The target is Peptidase E from Portibacter, possibly a single domain of it, and the binder is a nanobody.

Target sequence: MSHISYNEEHHRIEIQNRIFYDDLEKSLRISLDNEKFDILKPEESNLDYDSLFQDYNNRNFEIAINDSPIELSLLEYEIKDDAIVMYLFKSDVPKINTLKVFSHILFEIFDDQDNVVSVQVNKKRKSKKFSYDSKPLEIEVN

Starting nanobody: QVQLVESGGGLVQAGGSLRLSCAASGSIVRLNAMGWYRQAPGKQRELVAAINILDKTKYADSVKGRFTLSRDNAKNTVYLQMNSLKPEDTAVYYCNVPGSWLYWGQGTQVTVSS

Backbone model:
Amino acid sequence: MSHISYNEEHHRIEIQNRIFYDDLEKSLRISLDNEKFDILKPEESNLDYDSLFQDYNNRNFEIAINDSPIELSLLEYEIKDDAIVMYLFKSDVPKINTLKVFSHILFEIFDDQDNVVSVQVNKKRKSKKFSYDSKPLEIEVN
Amino acid sequence: QVQLVESGGGLVQAGGSLRLSCAASGSIVRLNAMGWYRQAPGKQRELVAAINILDKTKYADSVKGRFTLSRDNAKNTVYLQMNSLKPEDTAVYYCNVPGSWLYWGQGTQVTVSS
Repeated sequence: MSHISYNEEHHRIEIQNRIFYDDLEKSLRISLDNEKFDILKPEESNLDYDSLFQDYNNRNFEIAINDSPIELSLLEYEIKDDAIVMYLFKSDVPKINTLKVFSHILFEIFDDQDNVVSVQVNKKRKSKKFSYDSKPLEIEVN
Repeated sequence: QVQLVESGGGLVQAGGSLRLSCAASGSIVRLNAMGWYRQAPGKQRELVAAINILDKTKYADSVKGRFTLSRDNAKNTVYLQMNSLKPEDTAVYYCNVPGSWLYWGQGTQVTVSS
């Protein structure tokens, strides 16, 4: 489940990506070639979990503003129940005329994965469910 | 950033076979699901086959039993073996990461004559 909002006062795109943490752990164990990677124990690891989660989101959560792809910064993450919630942002965003997004989070390990993305930019709101053969979500603001 | 190059297309008689290759840059095949798509003239691009990093495969009903998708992580390449080809398989074939819109290449033409 992903939520995208535009903070117009601060010229910032804000993103919340929530997934089951054991699913993300499974994917990262494969990509790191490390079956002992433990997503719940950053203090026992020599890995930079913030960079790891930031890179995962930038590989698997594609956003373009006015036809220009953007890269996201991880603000923080937290574990809530059975999920990891990752908070990402992009500052200094120009006036948005178009927003385009596709989430292929966890498509690498689940061929029946569905990703739901909700976008709110000013007064426009749109949601879409993504699978392997889906098209990007597009919003024209002006 | 990501470069995907399709090859292996050509002209073939109905009932024949072709093997398509998709060479990818970096570690794209190791880290992502990979899909083959096709687009016939006047039609929308459609997913034909996909393979994930656990080697699980998914096929469109129109190609099940005739097409086989495989991957080679060491070569960062995926392959589509197409057997028992039919004229309706005629299309430009593309590979991509499912869901990505940024990496579409030129594709490779497959033409099946009757």

The site on the target spans helical residues around Ile30 and Arg59, strands carrying Glu62 to Ala64 and Lys100 to Phe102, and loops that include Phe107 to Asp111 and Tyr132 to Pro136. Numbering runs sequentially along each chain and follows no antibody scheme. All structures and outcomes here come from predicting and comparing interfaces by computer, not from measurement.

Q: What does serine in place of Arg30, in the nanobody's CDR1, do?

A: The design ranks worse than the start, which is retained. Arginine hydrogen-bonds to the backbone of target Ser31, and serine bonds to that backbone through its own main chain. Since a bond survives, the contacts do not readily explain the drop.

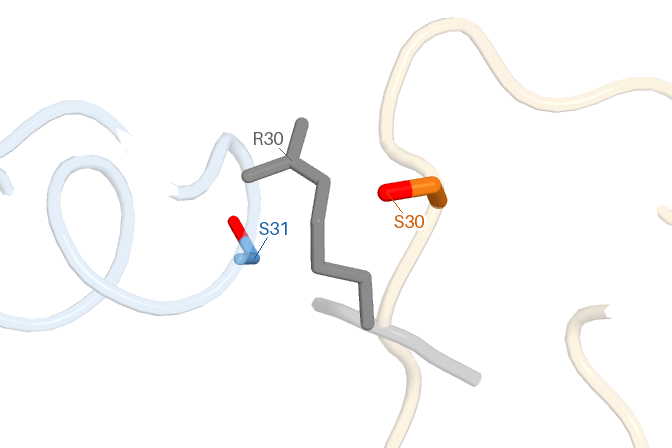
Serine (orange) in place of Arg30 (gray, from the old binder overlaid on the new pose), with target Ser31 in blue. Only one of the repeated predictions is pictured each time, with dashes for its possible hydrogen bonds; some don't hold up in repeat predictions, and the text doesn't count them.

Q: How does histidine in place of Asn32, also in CDR1, fare?

A: It scores above the start and is carried forward. Asparagine only grazes target Asn60, His104 and Glu108, whereas histidine rests against target Arg59. Binder Asn52 also gains contact with target Glu108. The flat ring may offer the arginine a broader surface than the small amide does.

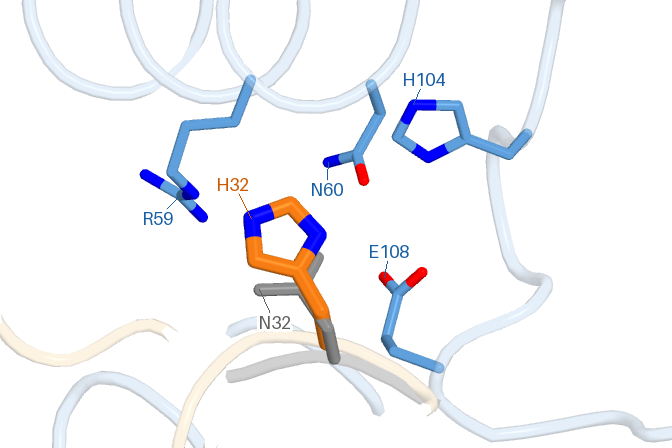
Histidine in place of Asn32, with target Arg59, Asn60, His104 and Glu108.

Q: What about phenylalanine in place of Trp101, in CDR3?

A: This is computed to be favorable and joins His32 in the best design so far. Phenylalanine keeps tryptophan's contacts with target Glu62, Ile63, Lys100, Val101, Phe102 and Pro136, adds Ala64, and hydrogen-bonds to Glu62 through its backbone. Binder Ala33 loses contact with target Tyr132. The smaller ring perhaps lets the loop settle more closely against the strands.

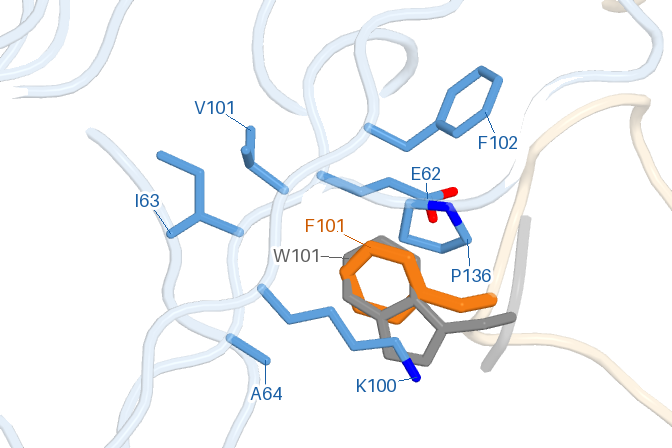
Phenylalanine in place of Trp101, with target Glu62 to Ala64, Lys100 to Phe102, and Pro136.

Q: What comes of arginine in place of Lys58, in CDR2?

A: The design ranks about level with the best so far, so lysine stays. Both long, positive residues hydrogen-bond to the backbone of target Asp111 and lie against Asp111 and Tyr132, apparently doing the same job.

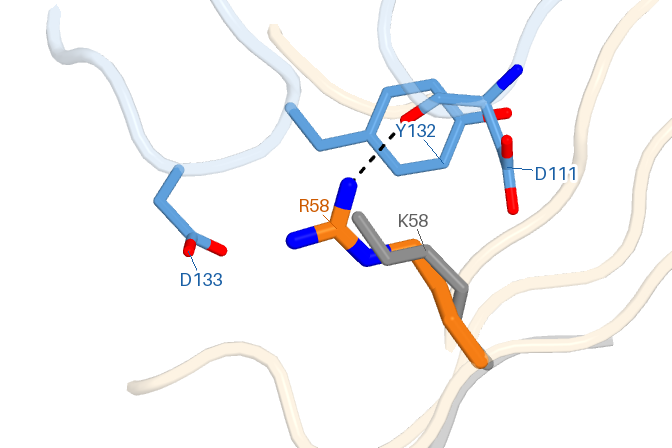
Arginine in place of Lys58, with target Asp111, Tyr132 and Asp133.

Q: And asparagine in place of Thr57, next door in CDR2?

A: The ranking hardly moves, and threonine is kept. Either polar residue only skims target Asp111, which suggests a position at the margin of the interface. Binder Asn52 loses contact with target Glu108 at no evident cost.

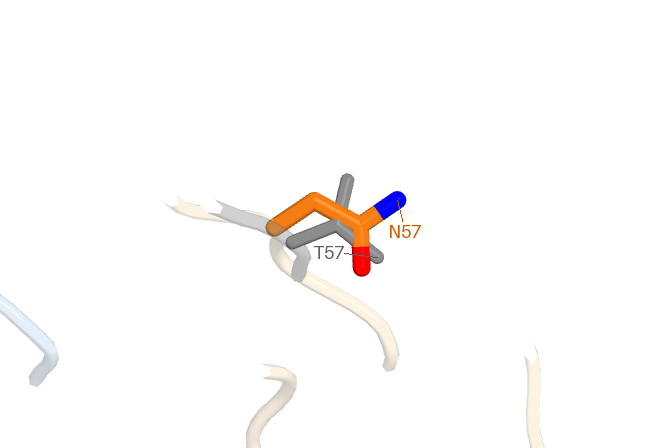
Asparagine in place of Thr57, with no target residue near enough to draw.

Q: What happens with valine in place of Pro98, in CDR3?

A: This design is expected to be a stronger binder and becomes the best so far, carrying His32, Val98 and Phe101. Proline touches target Tyr132, while valine reaches Phe107 as well. Its branched hydrocarbon plausibly suits these aromatic rings, though freeing the backbone from proline may also matter. Elsewhere, the backbone of binder Arg45, in the framework, gains a hydrogen bond to target Lys135, and binder Lys58 leaves target Tyr132.

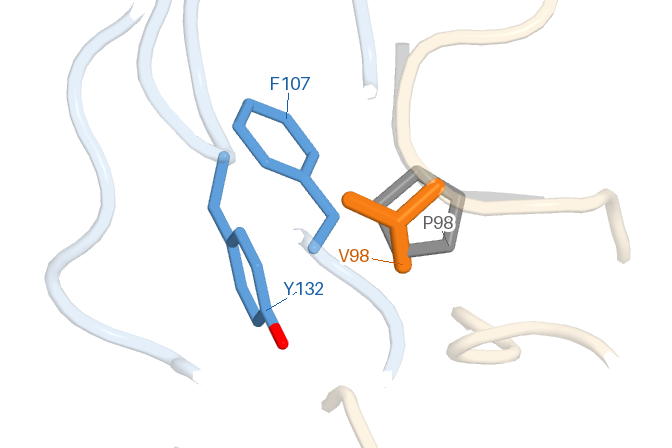
Valine in place of Pro98, with target Phe107 and Tyr132.

Q: How does aspartate in place of Leu31, in CDR1, compare?

A: It scores about the same as the best design so far and is not adopted. Leucine leans on target Ser31 and Arg59, whereas aspartate scarcely reaches them or Glu108. Binder Arg30 also loses its bond to target Ser31. The contacts leave open why these losses cost so little.

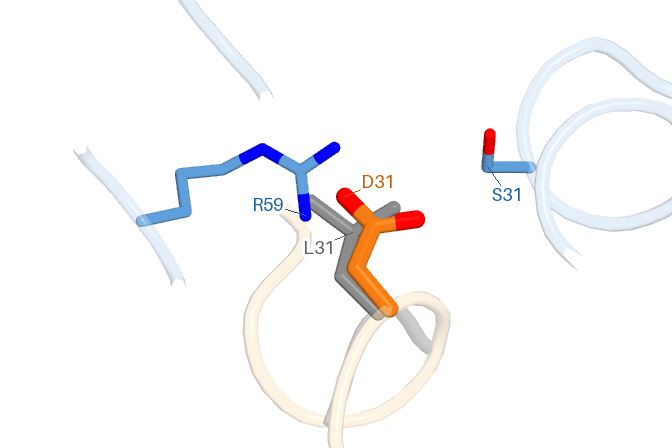
Aspartate in place of Leu31, with target Ser31 and Arg59.

Q: What is the effect of leucine in place of Val97, in CDR3?

A: The replacement is computed to be roughly neutral, and valine remains. Both side chains only brush target His104, so the extra carbon adds no real packing against the target.

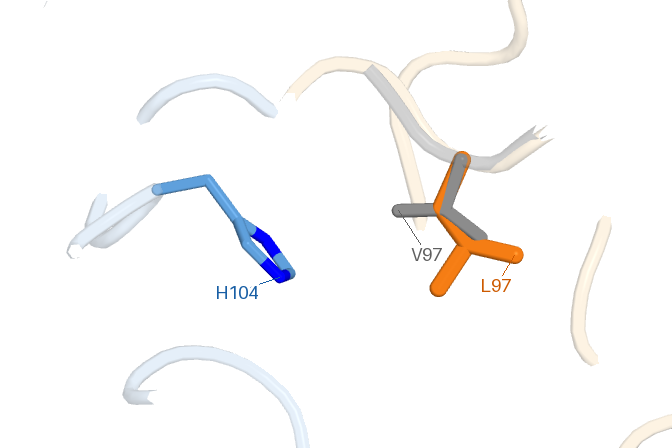
Leucine in place of Val97, with target His104.

Q: What about arginine in place of Leu102, further along CDR3?

A: By the model, the design is about as likely to bind as the best so far, and leucine stays. Leucine contacts target Glu62 and Pro69. Arginine gives up Pro69 but forms a salt bridge with Glu62 and hydrogen bonds to the backbone of target Asn58 and Arg59. The cost of stripping water from charged groups may offset these new bonds.

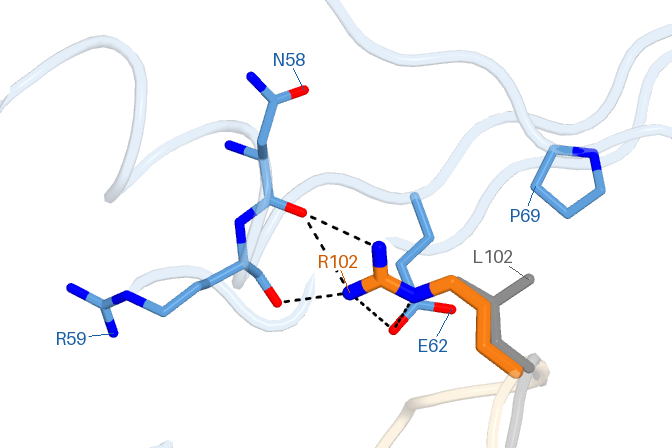
Arginine in place of Leu102, with target Asn58, Arg59, Glu62 and Pro69.

Q: How does tyrosine in place of Asn52, in CDR2, turn out?

A: It ranks far worse and is dropped. Asparagine sits against target Glu108, and tyrosine extends to Phe107, Phe110 and Asp111 too. However, binder Ala50 loses target Tyr132, binder Leu54 loses target Ile109, and the bond to target Lys135 passes from binder Arg45 to Gln44. The bulky ring seems to make its contacts by displacing its neighbors.

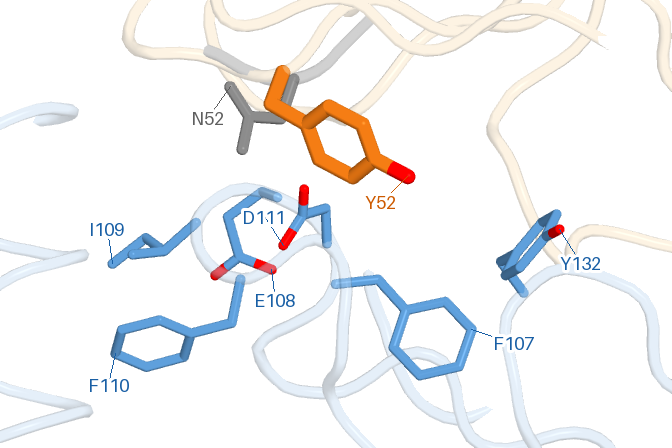
Tyrosine in place of Asn52, with target Phe107 to Asp111 and Tyr132.

Q: What does valine in place of Phe101 do in CDR3?

A: The design scores below the best so far, so phenylalanine stays. Valine retains the backbone bond to target Glu62 and touches Lys100, Phe102 and Pro136, but no longer lies against Glu62, Ile63, Ala64 or Val101. Although hydrophobic, it is probably too short to cover both target strands.

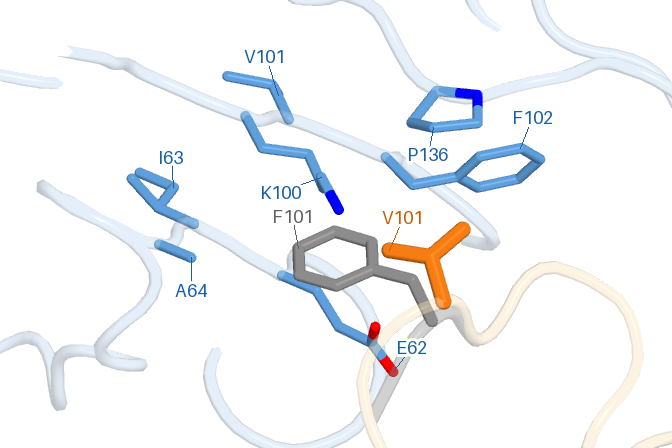
Valine in place of Phe101, with target Glu62 to Ala64, Lys100 to Phe102, and Pro136.

Q: And arginine in place of Leu31, back in CDR1?

A: It ranks about the same and is not carried forward. Arginine loses leucine's contact with target Ser31 and stays against target Arg59, bringing like charges together. With either charge tolerated, this position may be exposed enough for water to screen it.

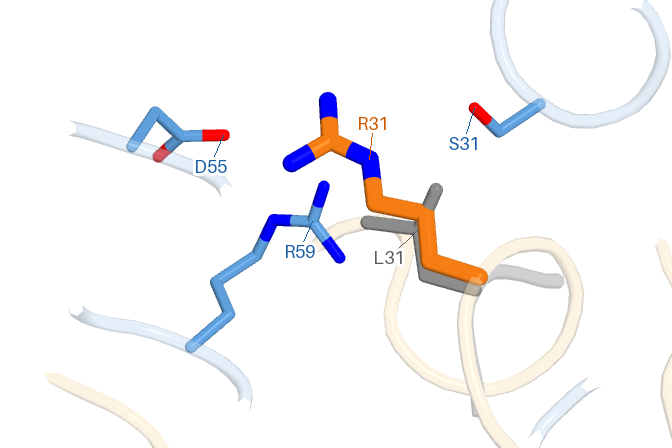
Arginine in place of Leu31, with target Ser31, Asp55 and Arg59.

Q: What follows from histidine in place of Val98, in CDR3?

A: This is computed to be strongly unfavorable, and valine is retained. Histidine still touches target Phe107 and Tyr132 and adds a hydrogen bond to the Tyr132 backbone. Binder Lys58 regains target Tyr132, while target Lys135 switches from binder Arg45 to Gln44. The contacts do not explain so large a drop, though a bigger, more polar ring may fit poorly here.

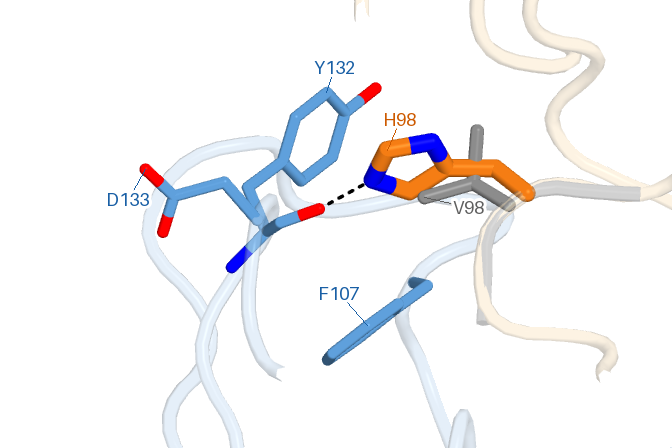
Histidine in place of Val98, with target Phe107, Tyr132 and Asp133.

Q: How does methionine in place of Gly99, in CDR3, fare?

A: The design is expected to be a much weaker binder and is set aside. Glycine lies just within reach of target Glu62, Phe102 and His104. Methionine presses on target Phe102, His104, Phe107 and Phe130 through Ser134, and its backbone bonds to His104, which binder Val97 now contacts too. Yet binder Val98 loses target Phe107, binder Phe101 loses target Pro136, and target Lys135 again trades binder Arg45 for Gln44. Making room for the side chain probably unseats the loop.

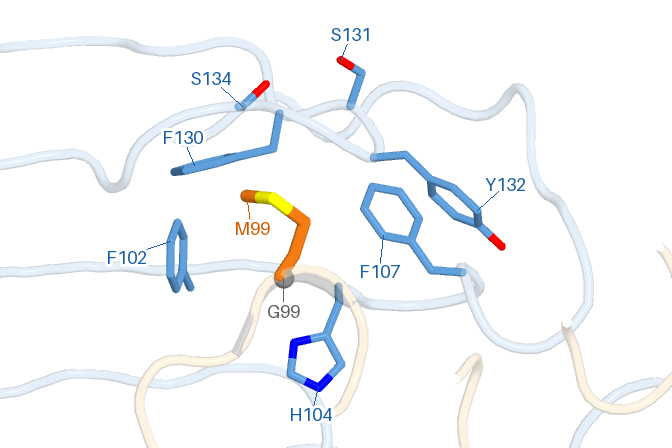
Methionine in place of Gly99, with target Phe102, His104, Phe107, Phe130 to Tyr132, and Ser134.

Q: What about methionine in place of Ile53, in CDR2?

A: It scores level with the best design so far, so isoleucine stays. Both residues contact target Ile30, Glu108 and Ile109 and share a main-chain hydrogen bond with Glu108. Methionine adds target Ser31 while binder Leu54 loses target Ile109, which may be an even trade.

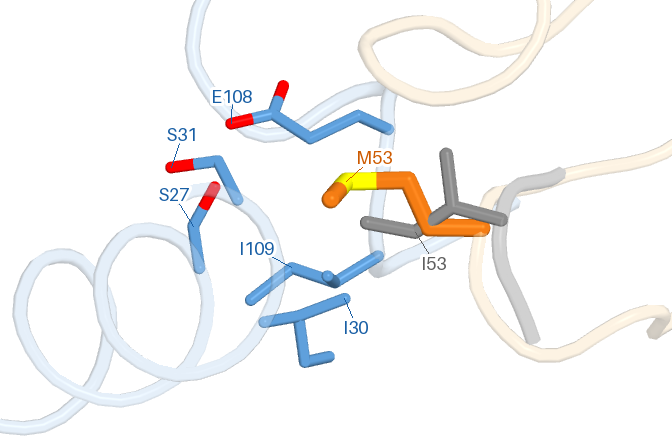
Methionine in place of Ile53, with target Ser27, Ile30, Ser31, Glu108 and Ile109.

Q: What happens with lysine in place of Gly99, in CDR3?

A: By the model, this design is far less likely to bind, and glycine is kept. Where glycine makes only glancing contact, lysine meets target Phe102, Tyr132, Asp133 and Ser134. Binder Arg45 and Lys58 lose their respective bonds to target Lys135 and Asp111, and binder Asn52 leaves target Glu108. Since uncharged methionine also fares badly, bulk or the loss of glycine's flexibility is a likelier cause than charge alone.

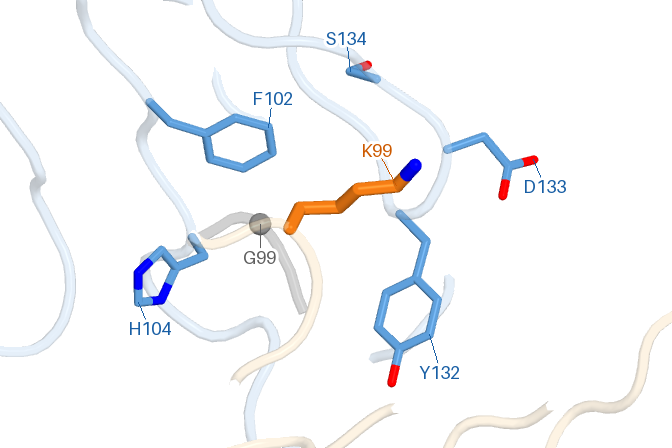
Lysine in place of Gly99, with target Phe102, His104 and Tyr132 to Ser134.

Q: How does alanine in place of Phe101, in CDR3, compare?

A: It ranks worse and is not kept. Of phenylalanine's partners on the target, only Pro136 remains, and the backbone bond to Glu62 disappears. Binder Val98 also loses target Phe107. As with valine at position 101, the result suggests that a ring's reach across the strands matters.

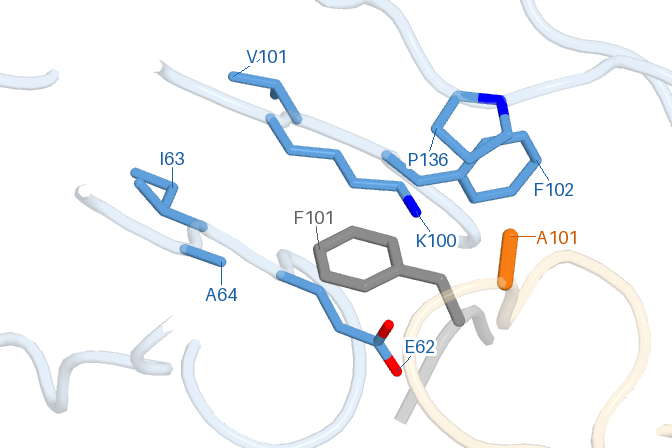
Alanine in place of Phe101, with target Glu62 to Ala64, Lys100 to Phe102, and Pro136.

Q: What does proline in place of Leu54, in CDR2, do?

A: The computed effect is about neutral, and leucine remains. Proline keeps contact with target Ile109 but not Ile30. Binder Asn52 and Ile53 lose target Glu108 and Ile109 respectively, while binder Ala33 gains target Phe107, perhaps compensating in part.

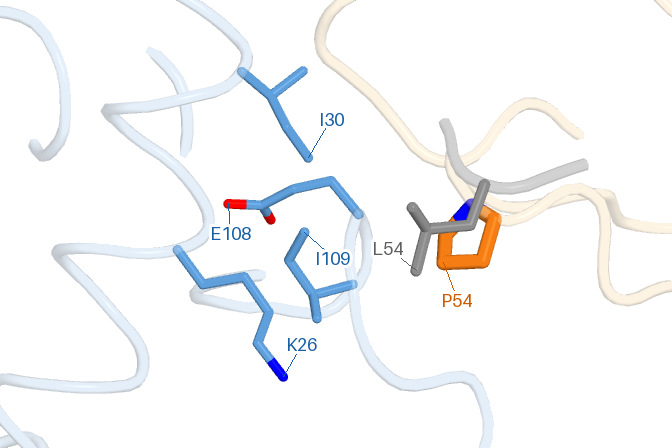
Proline in place of Leu54, with target Lys26, Ile30, Glu108 and Ile109.

The best design overall has histidine in place of Asn32, valine in place of Pro98 and phenylalanine in place of Trp101. It ranks far better than the start, and its interface is predicted with confidence.

Final nanobody: QVQLVESGGGLVQAGGSLRLSCAASGSIVRLHAMGWYRQAPGKQRELVAAINILDKTKYADSVKGRFTLSRDNAKNTVYLQMNSLKPEDTAVYYCNVVGSFLYWGQGTQVTVSS

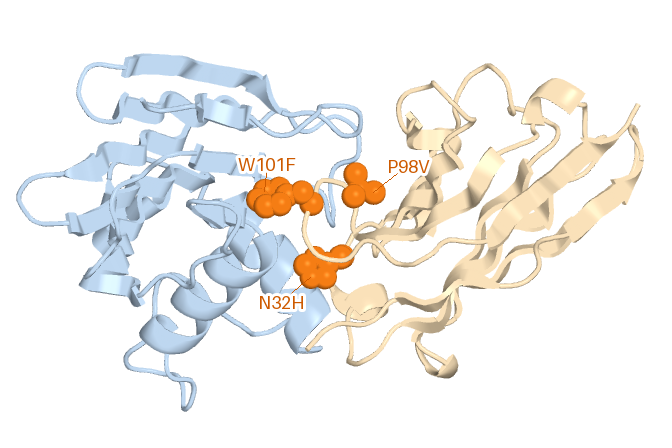
The whole final complex, with the target pale blue, the binder pale orange and the side chains that differ from the start as orange spheres.

Against this target, the predictions favor a closely fitted CDR3. At binder position 101, phenylalanine spans the target's strands and ranks above both larger tryptophan and smaller valine or alanine. At 98, compact, nonpolar valine suits target Phe107 and Tyr132 better than proline or histidine, and 99 does best as glycine. In CDR1, they favor histidine at 32, which in the final model lies against target Arg59 and hydrogen-bonds to Asn60, and arginine over serine at 30. In CDR2, the favored design has a small asparagine at 52, hydrophobic residues at 53 and 54 facing target Ile30 and Ile109, and a long, positive side chain at 58 beside target Asp111.

The replacements tried at binder positions 31, 53, 54, 57, 58, 97 and 102 make little predicted difference. The ones most to avoid are tyrosine at 52, histidine at 98 and long side chains at 99, each of which adds contacts of its own yet is expected to weaken binding greatly.